Residue changes in a 78-residue minibinder against a Streptomyces flavoenzyme-family protein

The target was a pyridoxamine 5'-phosphate oxidase family protein from Streptomyces.

Target sequence: MENRPVGSAAVAPAGPTPRRRTEEIGTEEALRLLGTVGLGRIVFTRHALPAVRPVNHLLDDGDIIVRVQDGSTLAALLTAPDSPDVVVAYEADAIDPDTRLGWSVVATGYASAVTDPTELNHYAQRLKSWADAPPSGAVRIRPGVVTGFRLRAVNS

Starting binder, the first reference: NILTEEELEESKIRQKFREFKEEVERRLKKGESLNSPSLQRMMVILVISVIIFYRIFGKPVDFFEEILEFFKAYAKLQ

Structure prediction before any mutation:
Amino acid sequence: MENRPVGSAAVAPAGPTPRRRTEEIGTEEALRLLGTVGLGRIVFTRHALPAVRPVNHLLDDGDIIVRVQDGSTLAALLTAPDSPDVVVAYEADAIDPDTRLGWSVVATGYASAVTDPTELNHYAQRLKSWADAPPSGAVRIRPGVVTGFRLRAVNS
Amino acid sequence: NILTEEELEESKIRQKFREFKEEVERRLKKGESLNSPSLQRMMVILVISVIIFYRIFGKPVDFFEEILEFFKAYAKLQ
């Protein structure tokens, strides 16, 4: 175990810096940004442990609609008889890999299965990847809290 | 100010981890259930924050192993 003298060595790095800062964005803008992309990741609890899944989504009237398939753990949890709504977090982002600038949005709320066949058909038409894939289900996330931030360049 | 953006964000996540641990310990001491929406919310928020940190900074928080060890112990309580 090495004791850091004054700890200041990390405070004065020589030259190369990711010159970025975060700027918080409001709920309305965060939801709008989330609606501009179609891929994110959902975090939920299964057997007392966190589970993370990449999924395709769309935004419908403030709700996040997520495609699920392949007997997913999330679909099974939500379609069980008498199952309660599941607490989830959902994140989507657009961060340019070269500039490392962009945004990230996270929504927390409850997820429930979409069971109405008319809604399922509607979402299948709006999610192009669904049109090219085997039949799958959908999950509706009702956001409770939506936050986000932008990554912006810092001029010295 | 003095803290880098990375250090500031990391400290926020460490605080979320501490709050999650303290709430789990409080429930165990009082015999309360660990299966609650509020505890689940704390857990998913912690996990997504760690993921976001990784995507922004290209590395996990410096206490990531401590988080993993806590979840391993937490799973044995079930």
């Amino acid at each position: 175990m090495e004791n850091r003298p004054v700890g200041s060595a990390a405070v004065a790095p020589a030259g190369p810096t990711p010159r970025r800062r975060t700027e918080e964005i409001g709920t309305e803008e965060a939801l709008r940004l989330l609606g501009t992309v179609g891929l994110g990741r959902i975090v939920f609890t299964r057997h007392a442990l966190p589970a993370v899944r990449p999924v395709n989504h769309l935004l419908d009237d403030g709700d996040i609609i997520v495609r699920v398939q392949d007997g997913s753990t999330l679909a099974a949890l939500l379609t069980a008889p008498d199952s309660p709504d599941v607490v989830v977090a959902y994140e989507a982002d657009a961060i340019d890999p070269d500039t490392r600038l962009g945004w990230s949005v996270v929504a927390t709320g409850y997820a429930s299965a979409v069971t109405d066949p008319t809604e399922l058909n509607h979402y299948a038409q709006r999610l192009k990847s669904w049109a090219d894939a085997p039949p799958s289900g959908a999950v509706r996330i009702r956001p409770g809290v939506v936050t986000g931030f932008r990554l912006r360049a810092v001029n010295s | 100010n003095i803290l880098t953006e990375e250090e500031l964000e990391e400290s926020k996540i460490r605080q979320k981890f501490r709050e999650f641990k303290e709430e789990v310990e409080r429930r165990l001491k009082k015999g309360e259930s660990l299966n609650s929406p509020s505890l689940q919310r704390m857990m998913v928020i912690l996990v997504i924050s760690v993921i976001i940190f990784y995507r922004i900074f290209g590395k996990p928080v410096d206490f990531f192993e401590e988080i993993l060890e806590f979840f391993k112990a937490y799973a044995k309580l079930q």

Every structure and every outcome below is computed rather than measured: these are predictions of binding that rest on a model's own judgment of the interface.

The first variant carried leucine in place of Ile48. Ile48 sat in the binder's second helix and packed against Val43, Ala89, Glu91 and Val106 of the target. The change was strongly disfavored by the calculation, and the reference stayed as it was. Leu48 kept all four contacts, while the binder's Arg41 gained packing on the target's Thr108 and the binder's Ile45 lost it. The contacts do not explain so large a drop; leucine is as big as isoleucine but branches differently, so a poorer fit is possible.

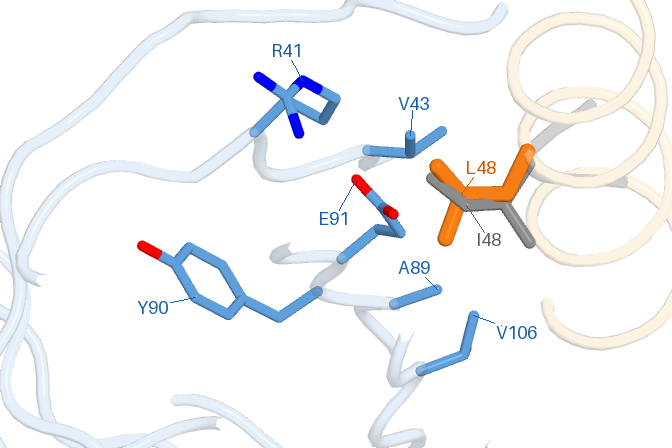
Leucine in place of Ile48, with the old side chain in gray, the new one in orange and the target's Arg41, Val43, Ala89, Tyr90, Glu91 and Val106 in blue. Here and below, any dashes link polar atoms that lie close in one sampled model; some don't hold up in repeat predictions, and the text doesn't count them.

The next variant combined phenylalanine in place of Ile52 with tryptophan in place of Phe71. Ile52, in helix 2, packed on the target's Glu91 and Phe149; Phe71, in helix 3, lay against the target's Pro50. The modelled interface deteriorated sharply, and neither change was kept. Phe52 held Phe149 but exchanged Glu91 for Ser104, and Trp71 still met Pro50. Nearby, Ile45, Ile48 and Ile56 each lost a target contact. The larger aromatic rings may have disturbed the packing around them, though the two changes cannot be separated.

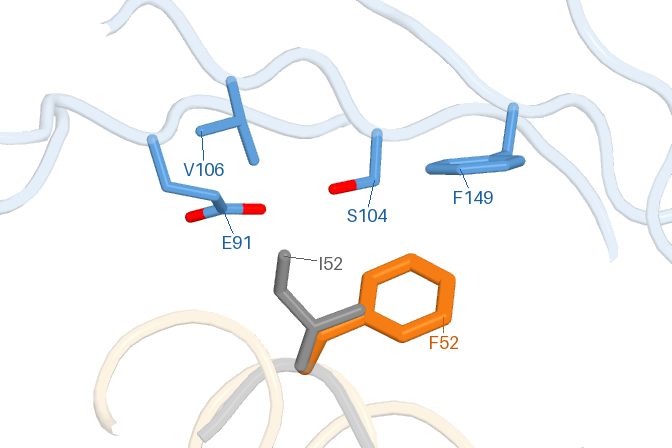
Phenylalanine in place of Ile52, shown with the target's Glu91, Ser104, Val106 and Phe149.

Three changes in helix 2 followed: phenylalanine in place of Met43, leucine in place of Val44 and tyrosine in place of Phe57. Met43 packed on the target's Pro50, Val44 on its Val43, Phe44 and Ala89, and Phe57 made only slight contact with its Arg20. The variant was predicted to bind much worse, and the reference was unchanged. Phe43 added Leu49, Leu44 reached Val87 and Val88 but left Ala89, and Tyr57 packed on Arg20. In helix 3, however, Phe71 and Tyr74 lost their contacts with Pro50 and Ala48. Greater bulk in helix 2 may have come at the expense of helix 3.

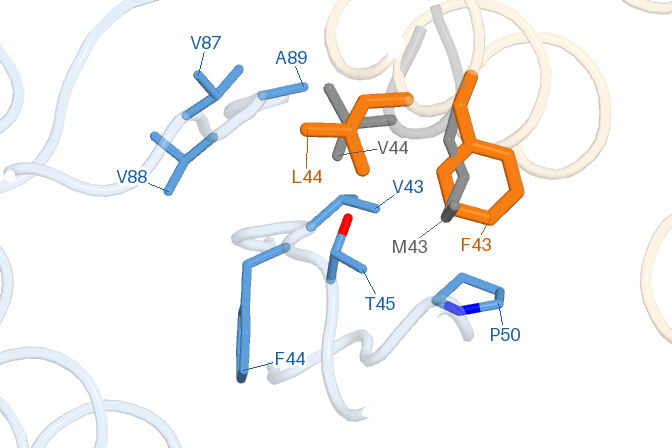
Leucine in place of Val44 and phenylalanine in place of Met43, beside the target's Val43, Phe44, Thr45, Pro50, Val87, Val88 and Ala89.

Alanine in place of Arg55 was tried alone. Arg55, in helix 2, formed a salt bridge with the target's Asp93 and packed on it, although it also lay close to the target's Arg41, a like charge. Affinity was expected to fall steeply, so Arg55 was retained. Ala55 made only a glancing contact with the target's Arg100. The likely reason is the lost salt bridge: alanine has no charge to offer Asp93, and relief from the neighboring arginine did not make up for it.

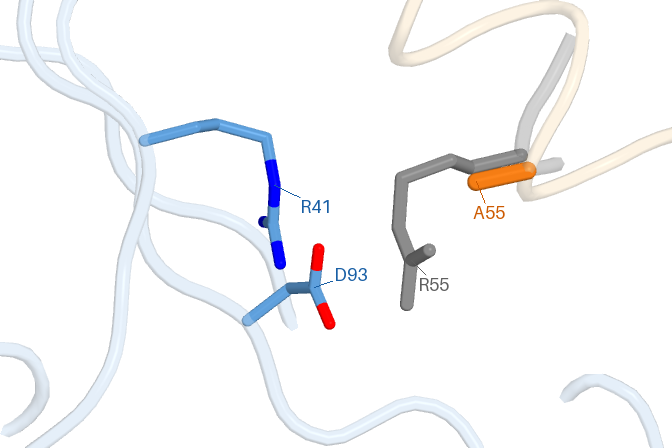
Alanine in place of Arg55, near the target's Arg41 and Asp93.

Another pair placed lysine in place of Met43 and leucine in place of Ile52. Met43 touched the target's Pro50, and Ile52 its Glu91 and Phe149. This variant was predicted to bind worse than the reference, which was left alone. Lys43 kept Pro50 and hydrogen-bonded to the backbone of the target's Ala48, and the binder's Gln40 gained a hydrogen bond to the backbone of Val87. Leu52, though, no longer packed on Phe149, and Ile45 lost Thr108. Lost nonpolar packing may have outweighed the new polar contacts.

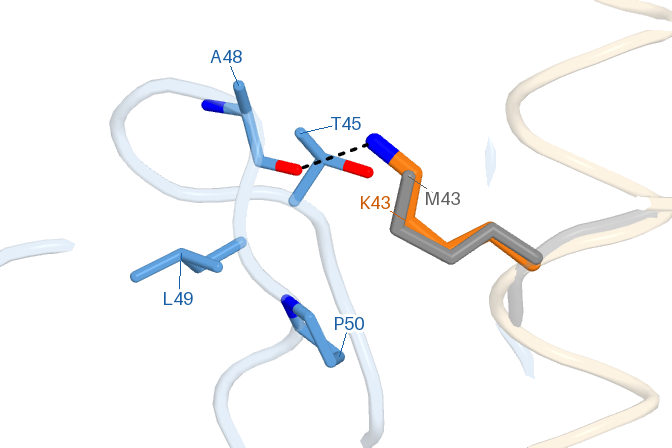
Lysine in place of Met43, with the target's Thr45, Ala48, Leu49 and Pro50.

Aspartate in place of Pro37 was a single change near the start of helix 2, where the proline only brushed the target's Val87 and Tyr110. It was favored by the calculation and was carried forward into the reference. Asp37 packed on both residues and hydrogen-bonded to Tyr110, and the binder's Arg41 also gained a hydrogen bond to that tyrosine. A plausible reason is polarity: aspartate's side chain can hydrogen-bond with a tyrosine, and proline's cannot.

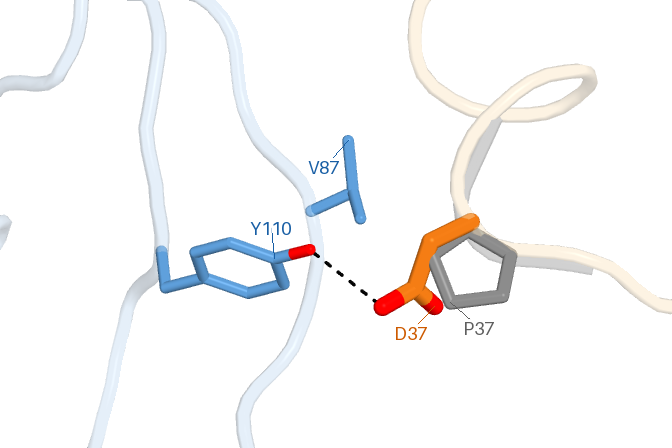
Aspartate in place of Pro37, next to the target's Val87 and Tyr110.

From this new reference, a variant took tryptophan in place of Val44, phenylalanine in place of Val47 and tyrosine in place of Gly58. Val44 packed on the target's Val43, Phe44 and Ala89, and Val47 on its Val43 and Pro50; Gly58, in the loop after helix 2, had no lasting contact. The combination was computed to be highly unfavorable and was dropped. The model could not place this binder reliably, so no new contacts can be read. Three much larger side chains may simply not have fitted, but the share of each is unknown.

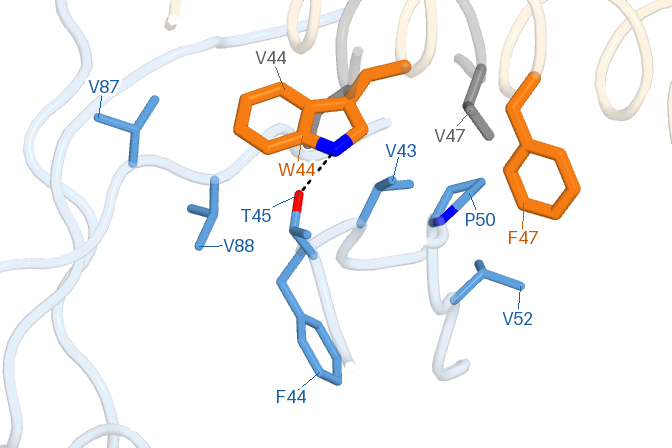
Tryptophan in place of Val44 and phenylalanine in place of Val47, with the target's Val43, Phe44, Thr45, Pro50, Val52, Val87 and Val88.

Glutamine in place of Arg55 was then paired with tryptophan in place of Ala75. Arg55 held its salt bridge with the target's Asp93, and Ala75, in helix 3, packed on the target's Leu49. Binding was predicted to be far weaker, and the reference stood. The predicted placement was too uncertain to interpret. Glutamine is polar but uncharged and cannot replace the salt bridge, which may account for part of the loss; the bulk of Trp75 may account for the rest.

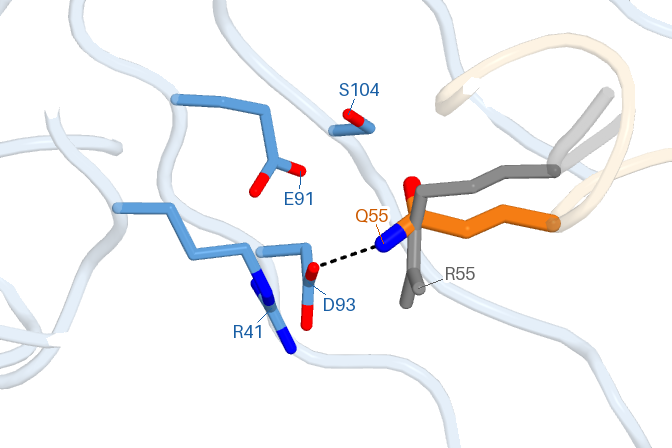
Glutamine in place of Arg55, around the target's Arg41, Glu91, Asp93 and Ser104.

The following variant joined phenylalanine in place of Met43, lysine in place of Arg55 and leucine in place of Phe57, all in helix 2. Met43 now packed on the target's Thr45 and Pro50, Arg55 bridged to its Asp93, and Phe57 lightly touched its Arg20 and Arg100. The calculation disfavored the set by a wide margin, and none of it was adopted. Again no dependable binding position emerged. Lysine keeps the positive charge, so charge alone does not explain the result, and the three changes cannot be told apart.

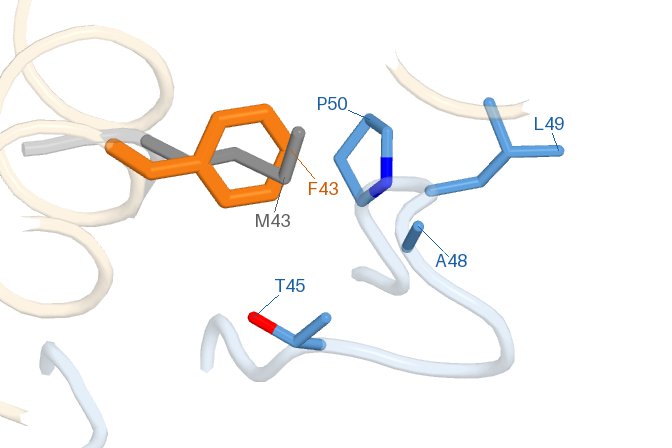
Phenylalanine in place of Met43, with the target's Thr45, Ala48, Leu49 and Pro50.

Threonine in place of Val44 came together with lysine in place of Ile48. Val44 packed on the target's Val43, Phe44 and Ala89, and Ile48 on its Val43, Ala89, Glu91 and Val106. The modelled interface deteriorated greatly, leaving the reference in place. The model gave no placement worth reading for contacts. Both changes put polar groups where the reference had nonpolar side chains facing mostly nonpolar target residues, a likely though unseparated cause.

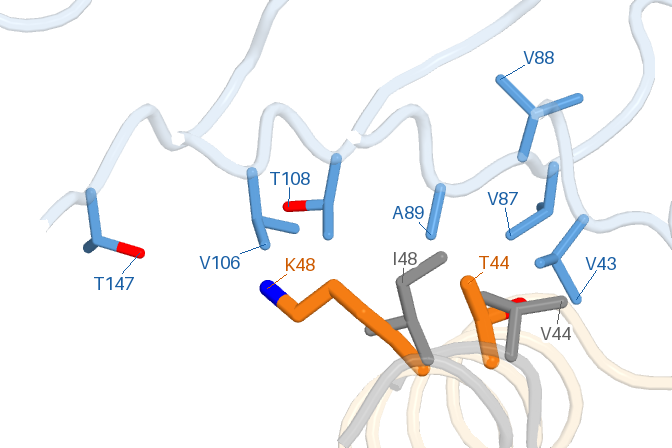
Lysine in place of Ile48 and threonine in place of Val44, laid onto the earlier design's pose, with the target's Val43, Val87, Val88, Ala89, Val106, Thr108 and Thr147.

Glutamate in place of Arg55 reversed the charge at that position, again as a single change. The arginine was paired with the target's Asp93 and lay near its Arg41. The variant was predicted to bind very much worse, and Arg55 remained. Glu55 did form a salt bridge with the target's Arg41, and the binder's Ile48 and Ile51 packed on that arginine too. But Glu55 also sat close to Glu91 and Asp93, and repulsion from these two acids probably outweighed the new pairing.

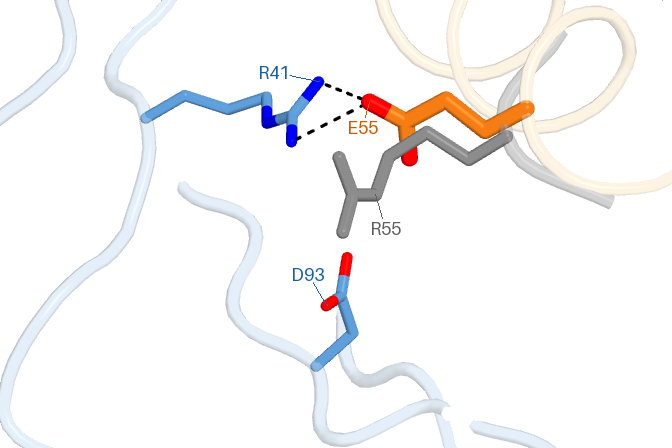
Glutamate in place of Arg55, by the target's Arg41 and Asp93.

Valine in place of Ile52 was combined with glutamate in place of Lys72. Ile52 packed on the target's Glu91 and Phe149, while Lys72, in helix 3, had no steady target contact. The pair was predicted to bind better, and both changes entered the reference. Val52 preserved both contacts, and Glu72 only grazed Leu49; Arg55 kept its salt bridge with Asp93 but no longer packed on it. The contacts do not account for the gain. Valine is a slightly smaller nonpolar side chain and may have fitted more easily, but the credit cannot be divided.

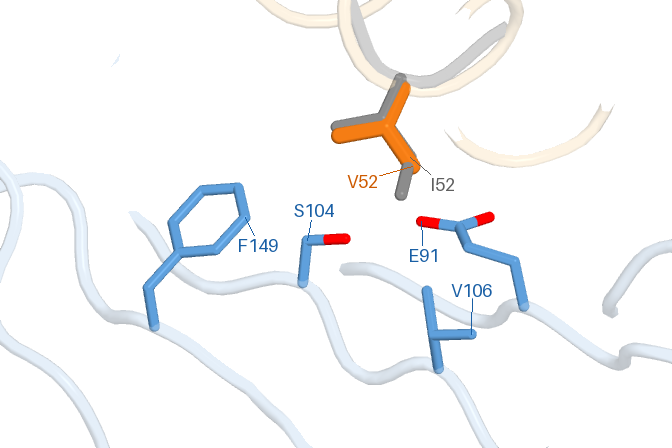
Valine in place of Ile52, with the target's Glu91, Ser104, Val106 and Phe149.

Next came tryptophan in place of Asp37 and tyrosine in place of Arg55. Asp37 packed on the target's Val87 and Tyr110 and hydrogen-bonded to the latter; Arg55 bridged to Asp93. Affinity was expected to drop heavily, and the reference was kept. Trp37 spread over Pro84, Asp85, Val87 and Tyr110 but lost the hydrogen bond, and Tyr55 only skimmed Asp93, Ile95 and Arg100. Wider contact at position 37 did not rescue the variant, perhaps because both changes removed a charged side chain already engaged with the target.

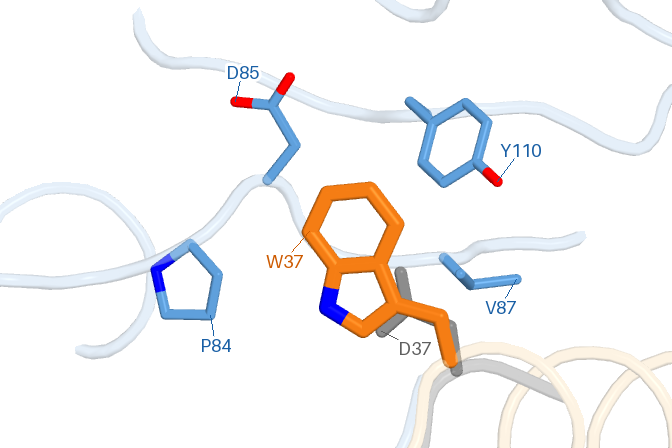
Tryptophan in place of Asp37, with the target's Pro84, Asp85, Val87 and Tyr110.

Alanine in place of Val44 and lysine in place of Ile51 were tested together. Val44 packed on the target's Val43, Phe44 and Ala89, and Ile51 on its Val52. The pair was computed to be unfavorable, and neither change was retained. Ala44 kept only Val43, while Lys51 still met Val52. Glu5, in helix 1, gained a salt bridge with the target's Arg20, which was not enough to compensate. The smaller alanine probably gave up useful nonpolar packing.

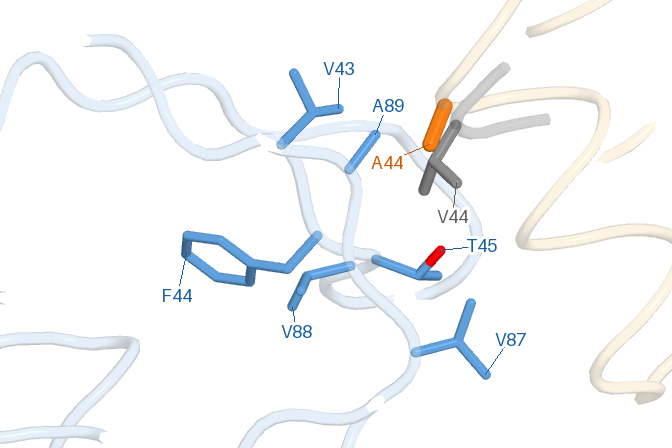
Alanine in place of Val44, among the target's Val43, Phe44, Thr45, Val87, Val88 and Ala89.

A further variant had glutamine in place of Glu10, alanine in place of Ile48 and glutamate in place of Ala73. Ile48 packed on the target's Val43, Ala89, Glu91 and Val106; Glu10, in helix 1, and Ala73, in helix 3, had no steady target contact. The modelled interface improved, and all three changes became part of the reference. Ala48 kept only Val106, Gln10 and Glu73 remained without steady contact, and the neighboring Val44 gained Val88. Fewer contacts at position 48 do not explain a gain; the smaller side chain may have eased the packing, but the three changes were not separated.

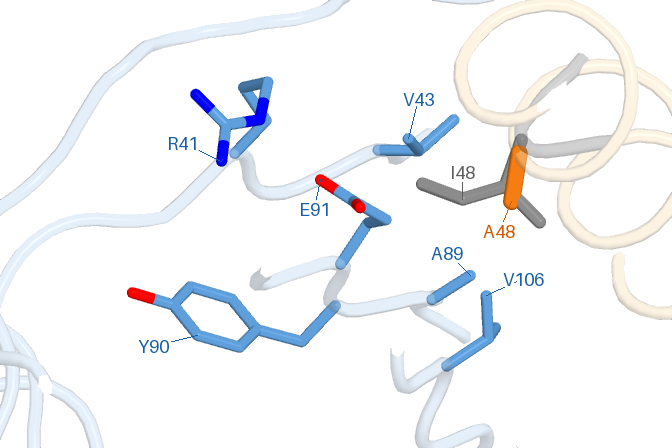
Alanine in place of Ile48, with the target's Arg41, Val43, Ala89, Tyr90, Glu91 and Val106.

Isoleucine in place of Met43, valine in place of Ile51 and glutamine in place of Phe71 made up another set. Met43 and Phe71 both packed on the target's Pro50, and Ile51 on its Val52. The set was disfavored by the calculation, and the reference did not change. Ile43 moved from Pro50 to Thr45, Val51 and Gln71 kept their contacts, and Ala48 lost Val106. Weaker nonpolar cover over Pro50 is one possible reason.

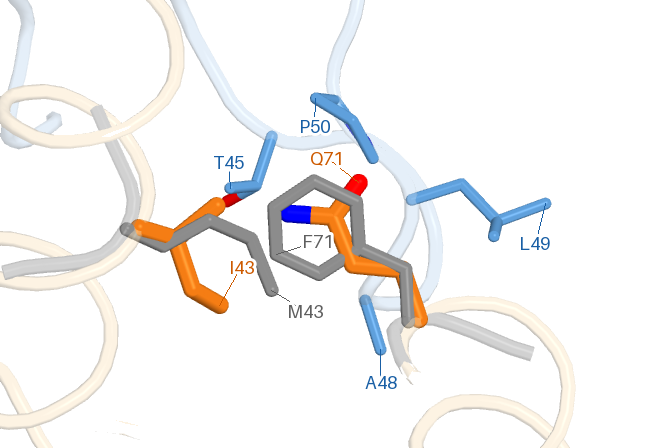
Isoleucine in place of Met43 and glutamine in place of Phe71, with the target's Thr45, Ala48, Leu49 and Pro50.

Leucine in place of the binder's Arg41 was joined by tryptophan in place of Met43. Arg41 hydrogen-bonded to the target's Tyr110, and Met43 packed on Pro50. This variant was predicted to bind far worse and was set aside. Leu41 packed on Val87 and Thr108, and Trp43 touched Thr45, Ala48, Leu49 and Pro50, with a hydrogen bond to Thr45. The added contacts did not help; leucine's side chain cannot hydrogen-bond to Tyr110, which may be part of the cost.

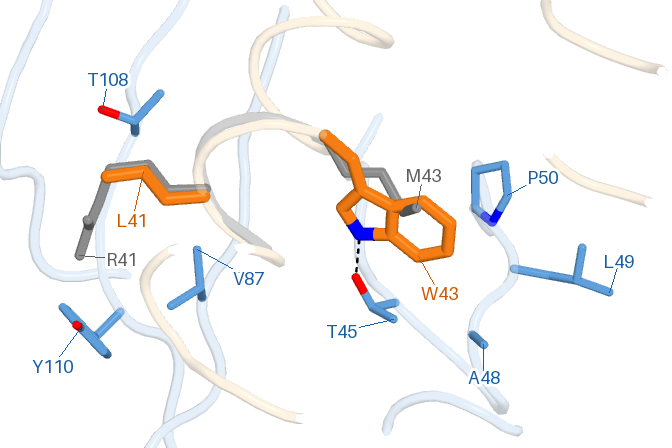
Tryptophan in place of Met43 and leucine in place of Arg41, with the target's Thr45, Ala48, Leu49, Pro50, Val87, Thr108 and Tyr110.

The last variant held tyrosine in place of Gln40 and tyrosine in place of Arg55. Gln40 packed on the target's Val87, and Arg55 bridged to Asp93. The combination was computed to be severely unfavorable, and the reference stood. Tyr40 turned to Thr45, while Tyr55 packed on and hydrogen-bonded to the target's Arg41. Tyrosine has no positive charge with which to hold Asp93, a probable contributor to the loss.

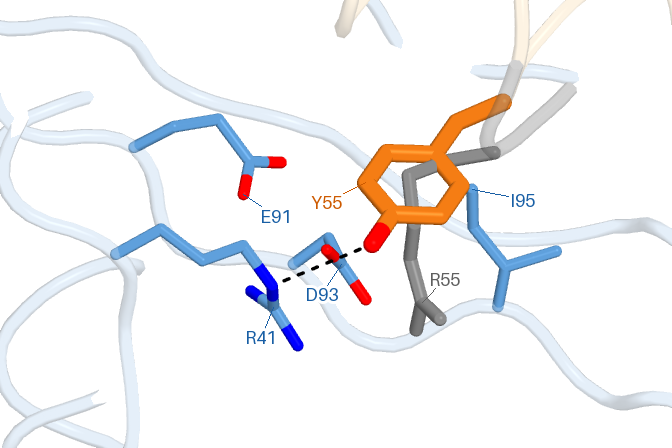
Tyrosine in place of Arg55, with the target's Arg41, Glu91, Asp93 and Ile95.

The best design overall was therefore the reference carrying Gln10, Asp37, Ala48, Val52, Glu72 and Glu73. It was predicted to bind far better than the starting binder, with a confidently modelled interface.

Final binder: NILTEEELEQSKIRQKFREFKEEVERRLKKGESLNSDSLQRMMVILVASVIVFYRIFGKPVDFFEEILEFFEEYAKLQ

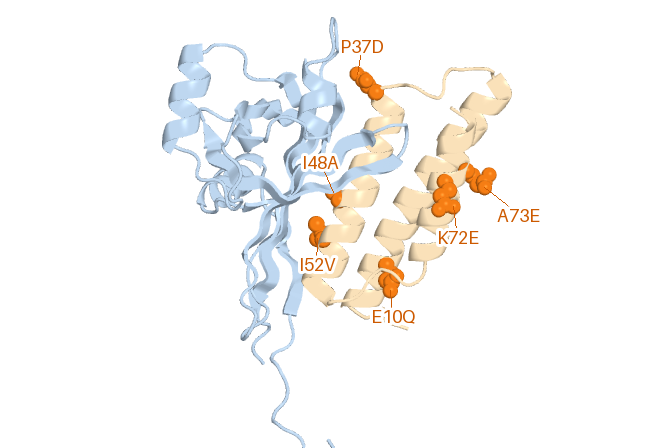
The whole final complex, with the target in pale blue, the binder in pale orange and the side chains that differ from the start as orange spheres.

The predictions favor a binder whose second helix carries most of the interface, supported by helix 3. Position 55 gave the most consistent lesson. Arginine there paired with the target's Asp93, and alanine or glutamate alone was strongly disfavored; glutamine, lysine and tyrosine also fared badly, though always alongside other changes. Position 37 favored aspartate, which could hydrogen-bond to the target's Tyr110, and the binder's Arg41 appeared to help at the same tyrosine. Along the middle of the helix, the target's Val43, Phe44, Val52, Pro50 and Ala89 were met by modest nonpolar side chains. Valine at 44 and methionine at 43 outlasted every replacement, larger, smaller or polar, but none was tested alone. At 52, valine was accepted, whereas leucine and phenylalanine appeared in losing combinations. At 48, alanine was accepted within a winning set, while leucine alone was strongly disfavored, so close fit seemed to matter more than the number of contacts. In helix 3, Phe71, Tyr74 and Ala75 covered Pro50, Ala48 and Leu49. What the predictions advise against is losing the positive charge at 55, adding bulky aromatic residues to the packed helix, and placing lysine or other polar groups against the target's nonpolar strands.